# Shaping a minibinder for a protein from uncultured bacterium extrachromosomal DNA RGI00528

A helical phenylalanine sits at the heart of this site, with other aromatic side chains nearby and acidic strands to one side. The target is a protein, or possibly one domain of it, encoded by uncultured bacterium extrachromosomal DNA RGI00528. The structures and binding effects described here, however plausible, are computed and have not been measured.

Target sequence: MKMEFIFDEEKLKQEGYTADACLNVIRKHFAKFNSPTIRETRQGFFEGAENDRGAFGSTTFLPHTKWFLKVIKEWYWYVDEGDGEGEQKEDGLKAFYEVKTGVY

Starting minibinder, 92 residues: SERDKKDLEELLRLLNSEEVKRRMKDPSDSVLERIENMKGVIRKMLKDGPRTKEQKERFKRLMHLFRLVLAFIRSVKAKGGKLDFNMDPNSD

Co-folded model of the target and the binder:
């Protein structure tokens, strides 16, 4: 499974953050979850094994924090459900807003 | 699919359970509201199958989300820990 975080540089500046500072929150979170198989293969792009789904799943609550929605530009999940469709890309922000508005 | 229904029913059961309530570490009003919104959406998905192309895309996207949330809860339960939602970028 993979997860990608793309921050809005202008909004980061407005909030007084850097992309690296925000990514350090996520890096610390994965370390706290004890998920040593998750690797950041490039800035803001995390790759993990099947047993890392729980750690990635915990990040789906990032939009409830005071900062995430203020600075995030794009958020993608790359998931293989083992259903023969292979790895599929999902829009994490779209999923969040669909839950928030109750749209189905 | 039957797999989708089974996973949705399990997550709804877990989100309503006293065990999961007990494992939440200092949940904010925002987190609690999100959990209630998830339950509402799960109930709609269980009641009504997707009909339009757009509804099928949303169903699939939400299934990915809900399977991730399910994996999160299961992982925390297996470790005997807490569902900790505190993720603050500033540390002094």
């Amino acid at each position: 499974m993979k997860m990608e975080f793309i921050f809005d540089e202008e909004k980061l500046k407005q909030e007084g953050y850097t992309a690296d500072a925000c990514l350090n929150v996520i890096r610390k979170h994965f370390a706290k979850f004890n998920s040593p198989t998750i690797r950041e293969t490039r800035q803001g792009f995390f790759e993990g094994a099947e047993n890392d789904r729980g750690a990635f799943g915990s990040t789906t609550f990032l939009p409830h924090t005071k900062w995430f929605l203020k600075v995030i530009k794009e958020w993608y999940w790359y998931v293989d459900e083992g259903d023969g469709e292979g790895e599929q890309k999902e829009d994490g922000l779209k999923a969040f807003y669909e839950v928030k508005t109750g749209v189905y | 699919s039957e797999r989708d229904k089974k996973d949705l029913e399990e997550l709804l059961r877990l989100l309503n359970s006293e065990e999961v309530k007990r494992r939440m570490k200092d949940p904010s009003d925002s987190v609690l509201e999100r959990i209630e919104n998830m339950k509402g959406v799960i109930r709609k998905m269980l009641k009504d199958g997707p009909r339009t192309k757009e509804q099928k895309e949303r169903f699939k996207r939400l299934m990915h989300l809900f399977r991730l949330v399910l994996a999160f809860i299961r992982s925390v339960k297996a470790k005997g820990g807490k569902l900790d939602f505190n993720m603050d970028p500033n540390s002094d």

Each variant is compared with the parent sequence, the best design so far. Edits are always in the binder, and target residues are identified as such.

## 1. L65N and L68N

Frankly, the L65N/L68N mutant looks like a wash in the prediction, so the parent sequence stays. Both leucines lie in helix 4, against target T60 and W77. N65 retains only target A95, while N68 keeps target W77 and hydrogen-bonds to target R53. That bond may offset the lost nonpolar contact.

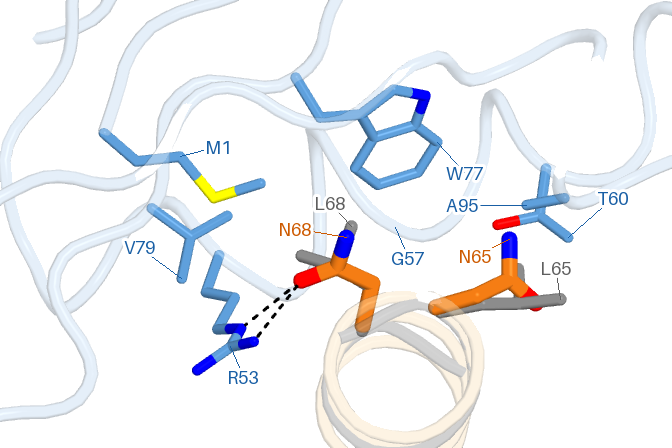
L65N and L68N near target R53, T60, W77 and A95, with old side chains gray, new ones orange and target residues blue. The close-ups each come from a single predicted structure, whose polar contacts are dashed; the description keeps to bonds found in a majority of the models.

## 2. R34Y and V69L

For the R34Y/V69L variant, predicted binding persists unchanged, and neither edit is kept. In helix 3, R34 touches target F61 and hydrogen-bonds to the backbone of target T60. Tyrosine trades that bond for a broader footprint across target F61, H64, F96 and V99. L69, in helix 4, meets target F61 as valine does, but binder M38 and M87 lose that ring.

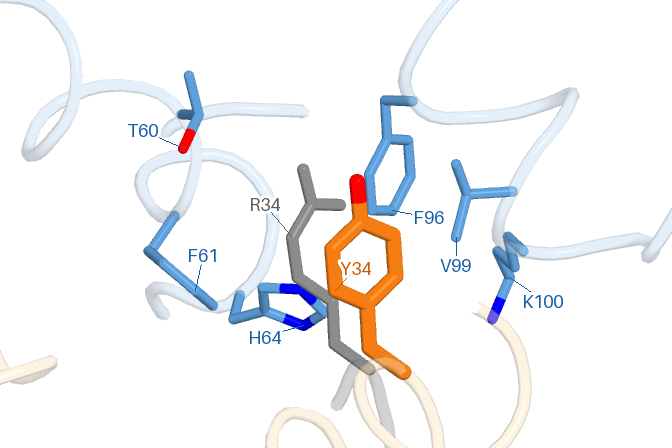
R34Y beside target F61, H64, F96 and V99.

## 3. R58E and R61E

On the computed evidence, R58E with R61E is a loss for binding, and the pair is dropped. These helix 4 arginines face an acidic patch, where R61 forms salt bridges with target E90 and E98. Both glutamates lie near target E98, and E61 also approaches target E90. Repulsion probably outweighs the new salt bridge from E61 to target K94.

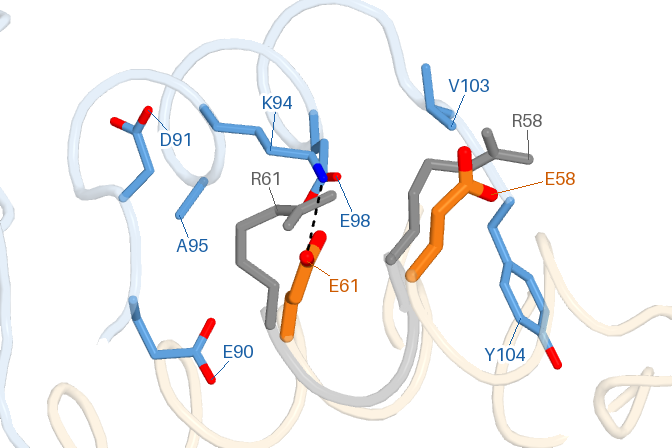
R58E and R61E among target E90, K94 and E98.

## 4. N86D and N90T

N86D with N90T leaves an equally good binder in the model, and the parent sequence stands. Both sit in the C-terminal tail. Position 86 only grazes target K32 with either side chain, so the added charge seemingly finds no firm partner. T90 gives up the asparagine's contact with target Y17 and merely brushes target K28.

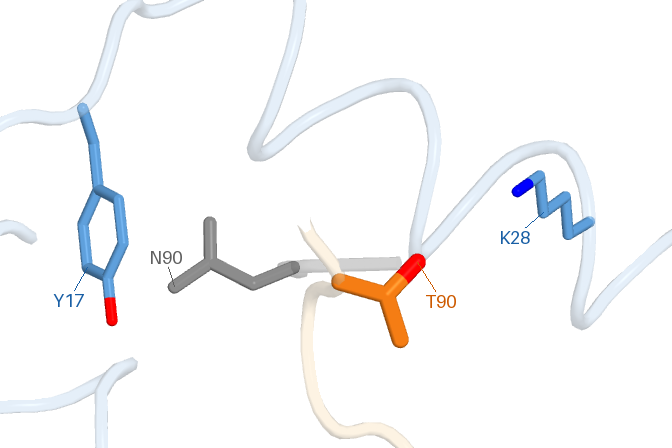
N90T near target Y17 and K28.

## 5. R34Y and F72Y

R34Y with F72Y: a better predicted binder, and the new parent sequence. Y34 again spreads over the target's aromatic patch. In helix 4, Y72 keeps the phenylalanine's contacts with target F33, G57, S58 and F61. Since R34Y brings no gain in variant 2, F72Y is a plausible contributor, but it is never tested alone and no contact reveals a role for its hydroxyl.

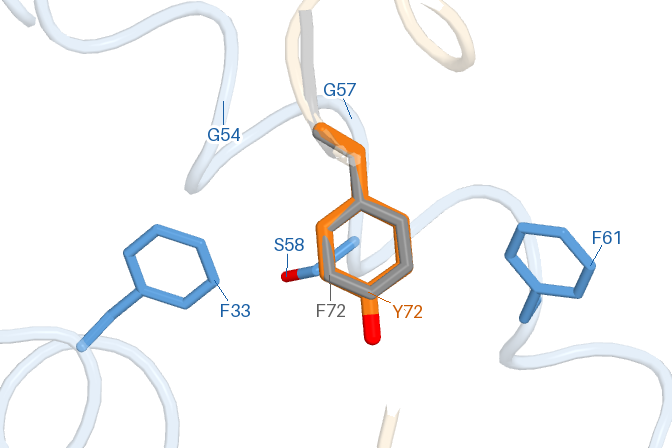
F72Y against target F33, G57, S58 and F61.

## 6. N37L and D84W

The N37L/D84W mutant looks like a draw in the model and is set aside. In helix 3, N37 touches target V99 and hydrogen-bonds to the backbone of target K100. Leucine cannot make that bond and simply rests against the lysine. In the tail, W84 lies against target K32, which aspartate hardly reaches. These exchanges may cancel.

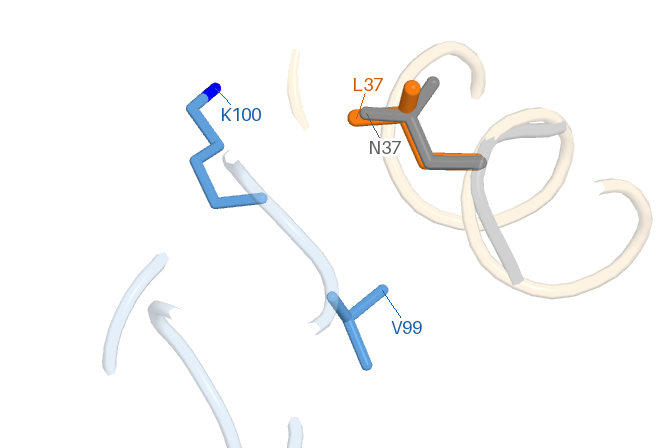
N37L beside target V99 and K100.

## 7. V31S and K44S

For the V31S/K44S variant, binding probably deteriorates, according to the prediction, so both helix 3 edits are discarded. V31 nestles against target F61 and H64, whereas the smaller, polar serine only skims the histidine. S44 keeps target Y104 but loses the lysine's hydrogen bond to the backbone of target G102. Either loss could be responsible.

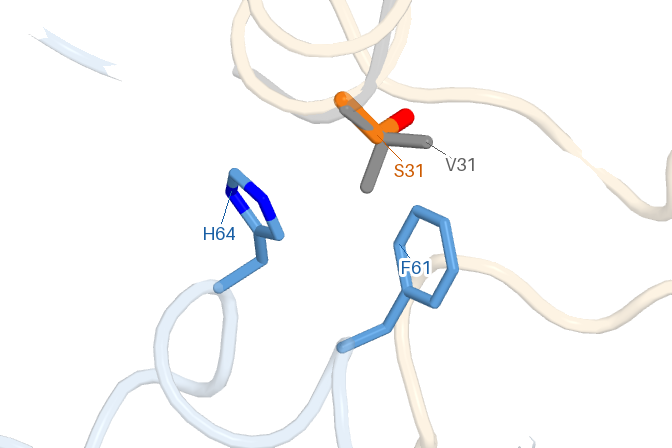
V31S next to target F61 and H64.

## 8. R61N and D92L

As modelled, R61N with D92L is a non-event for binding, and the parent sequence remains. N61 touches target E90 but forms no salt bridges. The terminal residue, previously without a lasting partner, now reaches target Y17 and A21. This may compensate, or the arginine may be dispensable, with variant 3 suffering mainly from its added negative charge.

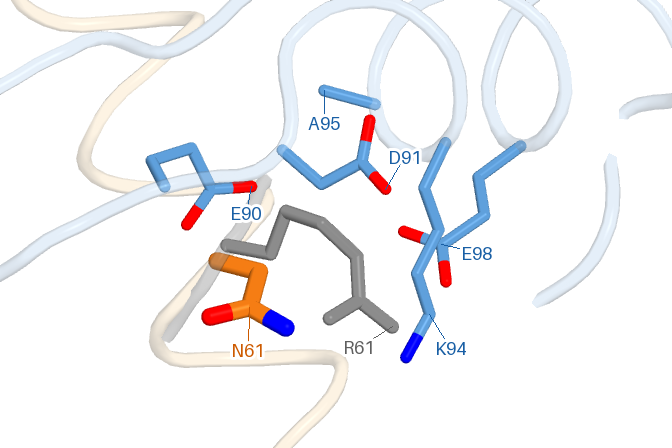
R61N facing target E90, K94 and E98.

## 9. K6E, K79R and P89F

K6E, K79R and P89F together yield a stronger predicted binder, which becomes the parent sequence. Position 6, in helix 1, has no lasting target contact either way. R79, in helix 4, preserves the hydrogen bond to the backbone of target F33. In the tail, P89 touches target V25 and W67, and the larger phenylalanine adds target Y17, A21 and C22. Filling this hydrophobic patch is the likeliest explanation, though the edit is not isolated.

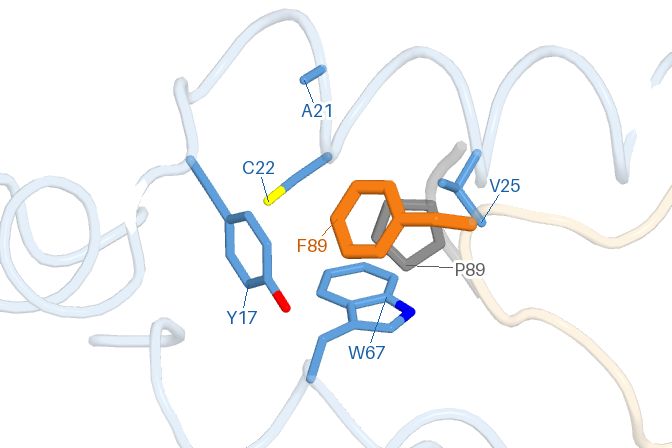
P89F among target Y17, A21, C22, V25 and W67.

## 10. S1G and Y34E

S1G with Y34E: improved binding in the prediction, and both edits carry forward. Neither N-terminal residue engages the target steadily. E34 keeps target H64 and F96 but releases target F61 and V99. Meanwhile, binder M38 regains target F61, S30 meets target H64, and K60 hydrogen-bonds to target Q88. The neighbours may settle better without the ring, but the contacts give no clear cause.

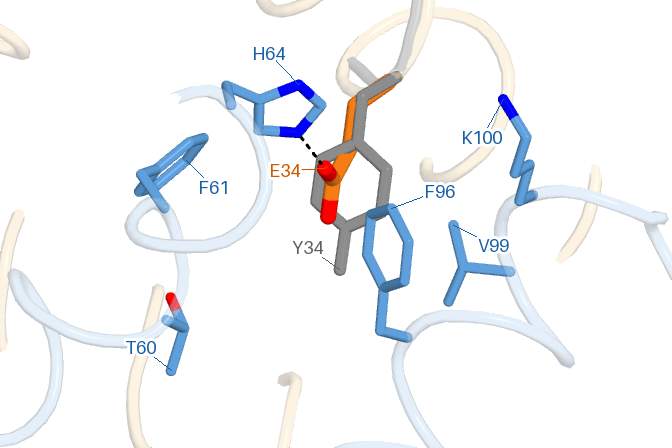
Y34E near target F61, H64, F96 and V99.

## 11. K60R, S91V and D92Q

The K60R/S91V/D92Q mutant appears level with the parent sequence in the model and is not kept. In helix 4, K60 forms a salt bridge with target E85 and a hydrogen bond with target Q88. Arginine still touches the glutamine but pairs with target E90 instead, apparently a fair exchange. The tail positions make at most glancing contact, before or after.

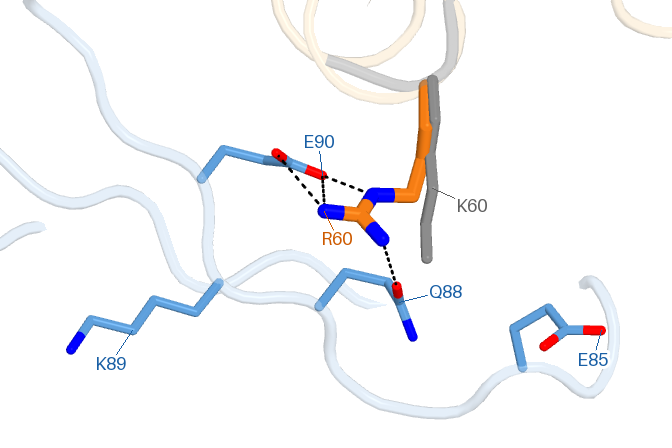
K60R among target E85, Q88 and E90.

## 12. G49E and L68F

For the G49E/L68F variant, expected binding holds steady, so the parent sequence stays. Loop position 49 only brushes target Y104 in either form. F68 keeps the leucine's contacts with target M1, G57 and W77, loses target T60, and adds target M3, R53, F56 and V79. The pocket seems to accept a ring without rewarding it.

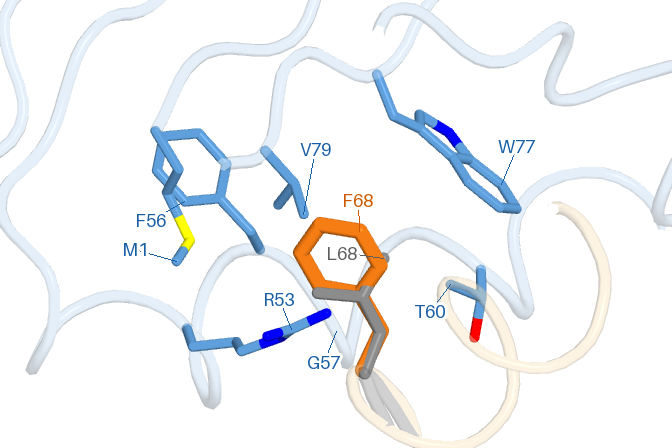
L68F with target M1, R53, F56, W77 and V79.

## 13. N37R and L62I

By the calculation, N37R with L62I makes no real difference to binding, and neither is adopted. R37 shifts from target V99 to target K100, bringing like charges together. In helix 4, I62 settles against target E98 and V99, which leucine scarcely reaches. Closer packing may balance the repulsion.

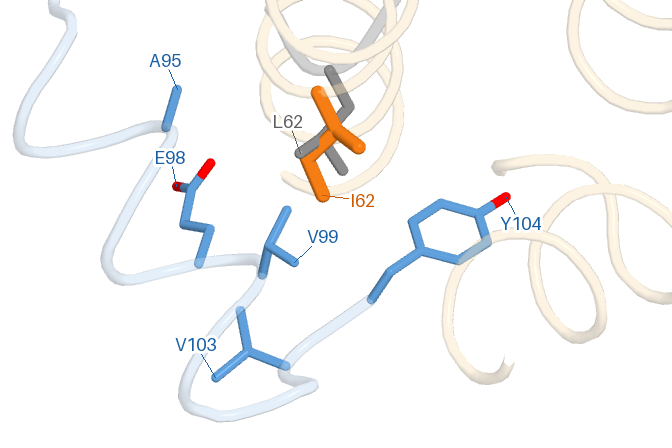
L62I beside target E98 and V99.

## 14. E34Y, L62M and R67D

E34Y, L62M and R67D leave predicted binding about where it is, and the parent sequence stands. Y34 recovers target F61 and V99, while binder M38 again loses target F61. The flexible M62 reaches target A95, E98 and V99. However, D67 in helix 4 puts a negative charge near target E81, which loses its hydrogen bond to binder H64. Gains and losses plausibly cancel.

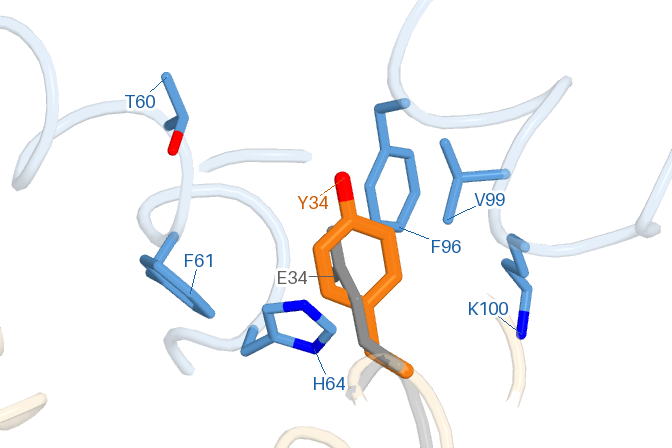
E34Y against target F61, H64, F96 and V99.

## 15. E34Y and F89Y

E34Y with F89Y: no predicted change in binding, and no new parent sequence. Y89 covers the same patch as phenylalanine, apart from target C22. Y34 reclaims target F61 and V99 as binder S30 and M38 lose their contacts. Restoring tyrosine shows no clear cost here or in variant 14, which cautions against crediting glutamate alone for variant 10.

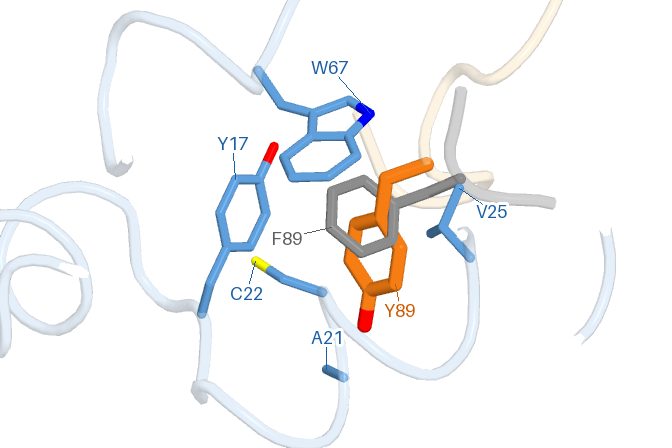
F89Y among target Y17, A21, C22, V25 and W67.

## 16. E34W and S91D

The E34W/S91D mutant looks like a tie in the prediction and is left behind. Tryptophan adds target F61, V99 and K100 to the glutamate's contacts, while binder M38 moves from target F61 to V99. D91 loses the serine's faint touch on target K28. The larger ring seems to redistribute packing without improving it.

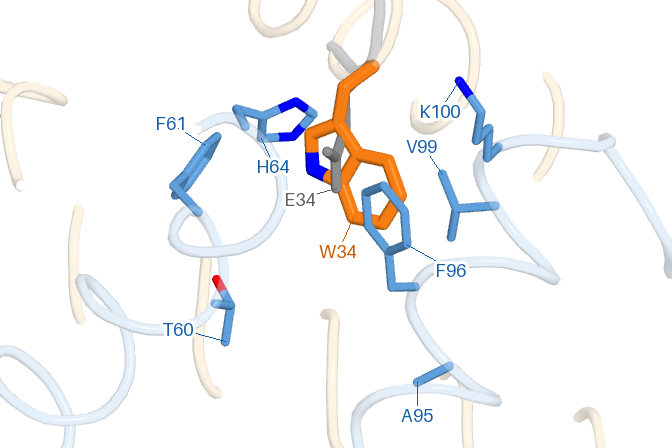
E34W across target F61, H64, F96, V99 and K100.

## What this target wants

The best design is variant 10, carrying S1G, K6E, R34E, F72Y, K79R and P89F relative to the start. It is predicted to bind far better than the starting design, with a confidently modelled interface.

Final sequence: GERDKEDLEELLRLLNSEEVKRRMKDPSDSVLEEIENMKGVIRKMLKDGPRTKEQKERFKRLMHLFRLVLAYIRSVKARGGKLDFNMDFNSD

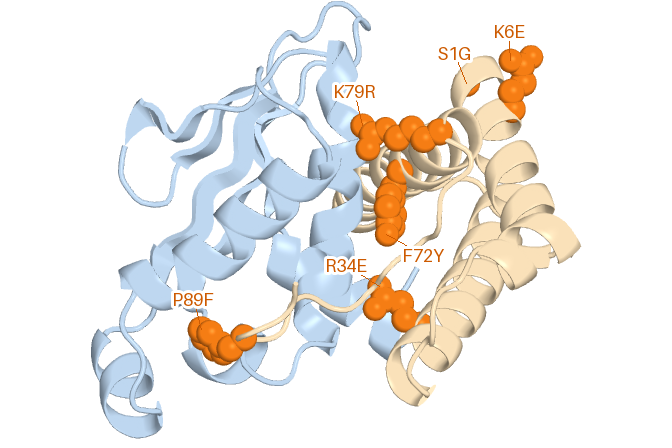
The final complex, with the target pale blue, the binder pale orange and side chains that differ from the start shown as orange spheres.

The predictions favor a hydrophobic surround for target F61, supplied by binder V31, M38, Y72, F85 and M87, and an aromatic ring at binder position 89 for the patch around target V25 and W67. They also favor retaining side chains that can hydrogen-bond to the target backbone, such as K44 and R79. Binder L65 and L68 cover target W77, although substitutions there are tolerated.

Binder positions 58, 60 and 61 face acidic residues and suit positive side chains, with asparagine also tolerated at 61. Position 34 accepts varied chemistry, and added bulk there or at 68 brings no clear predicted benefit. The combinations to avoid, as modelled, are glutamates at 58 and 61, and serines at 31 and 44.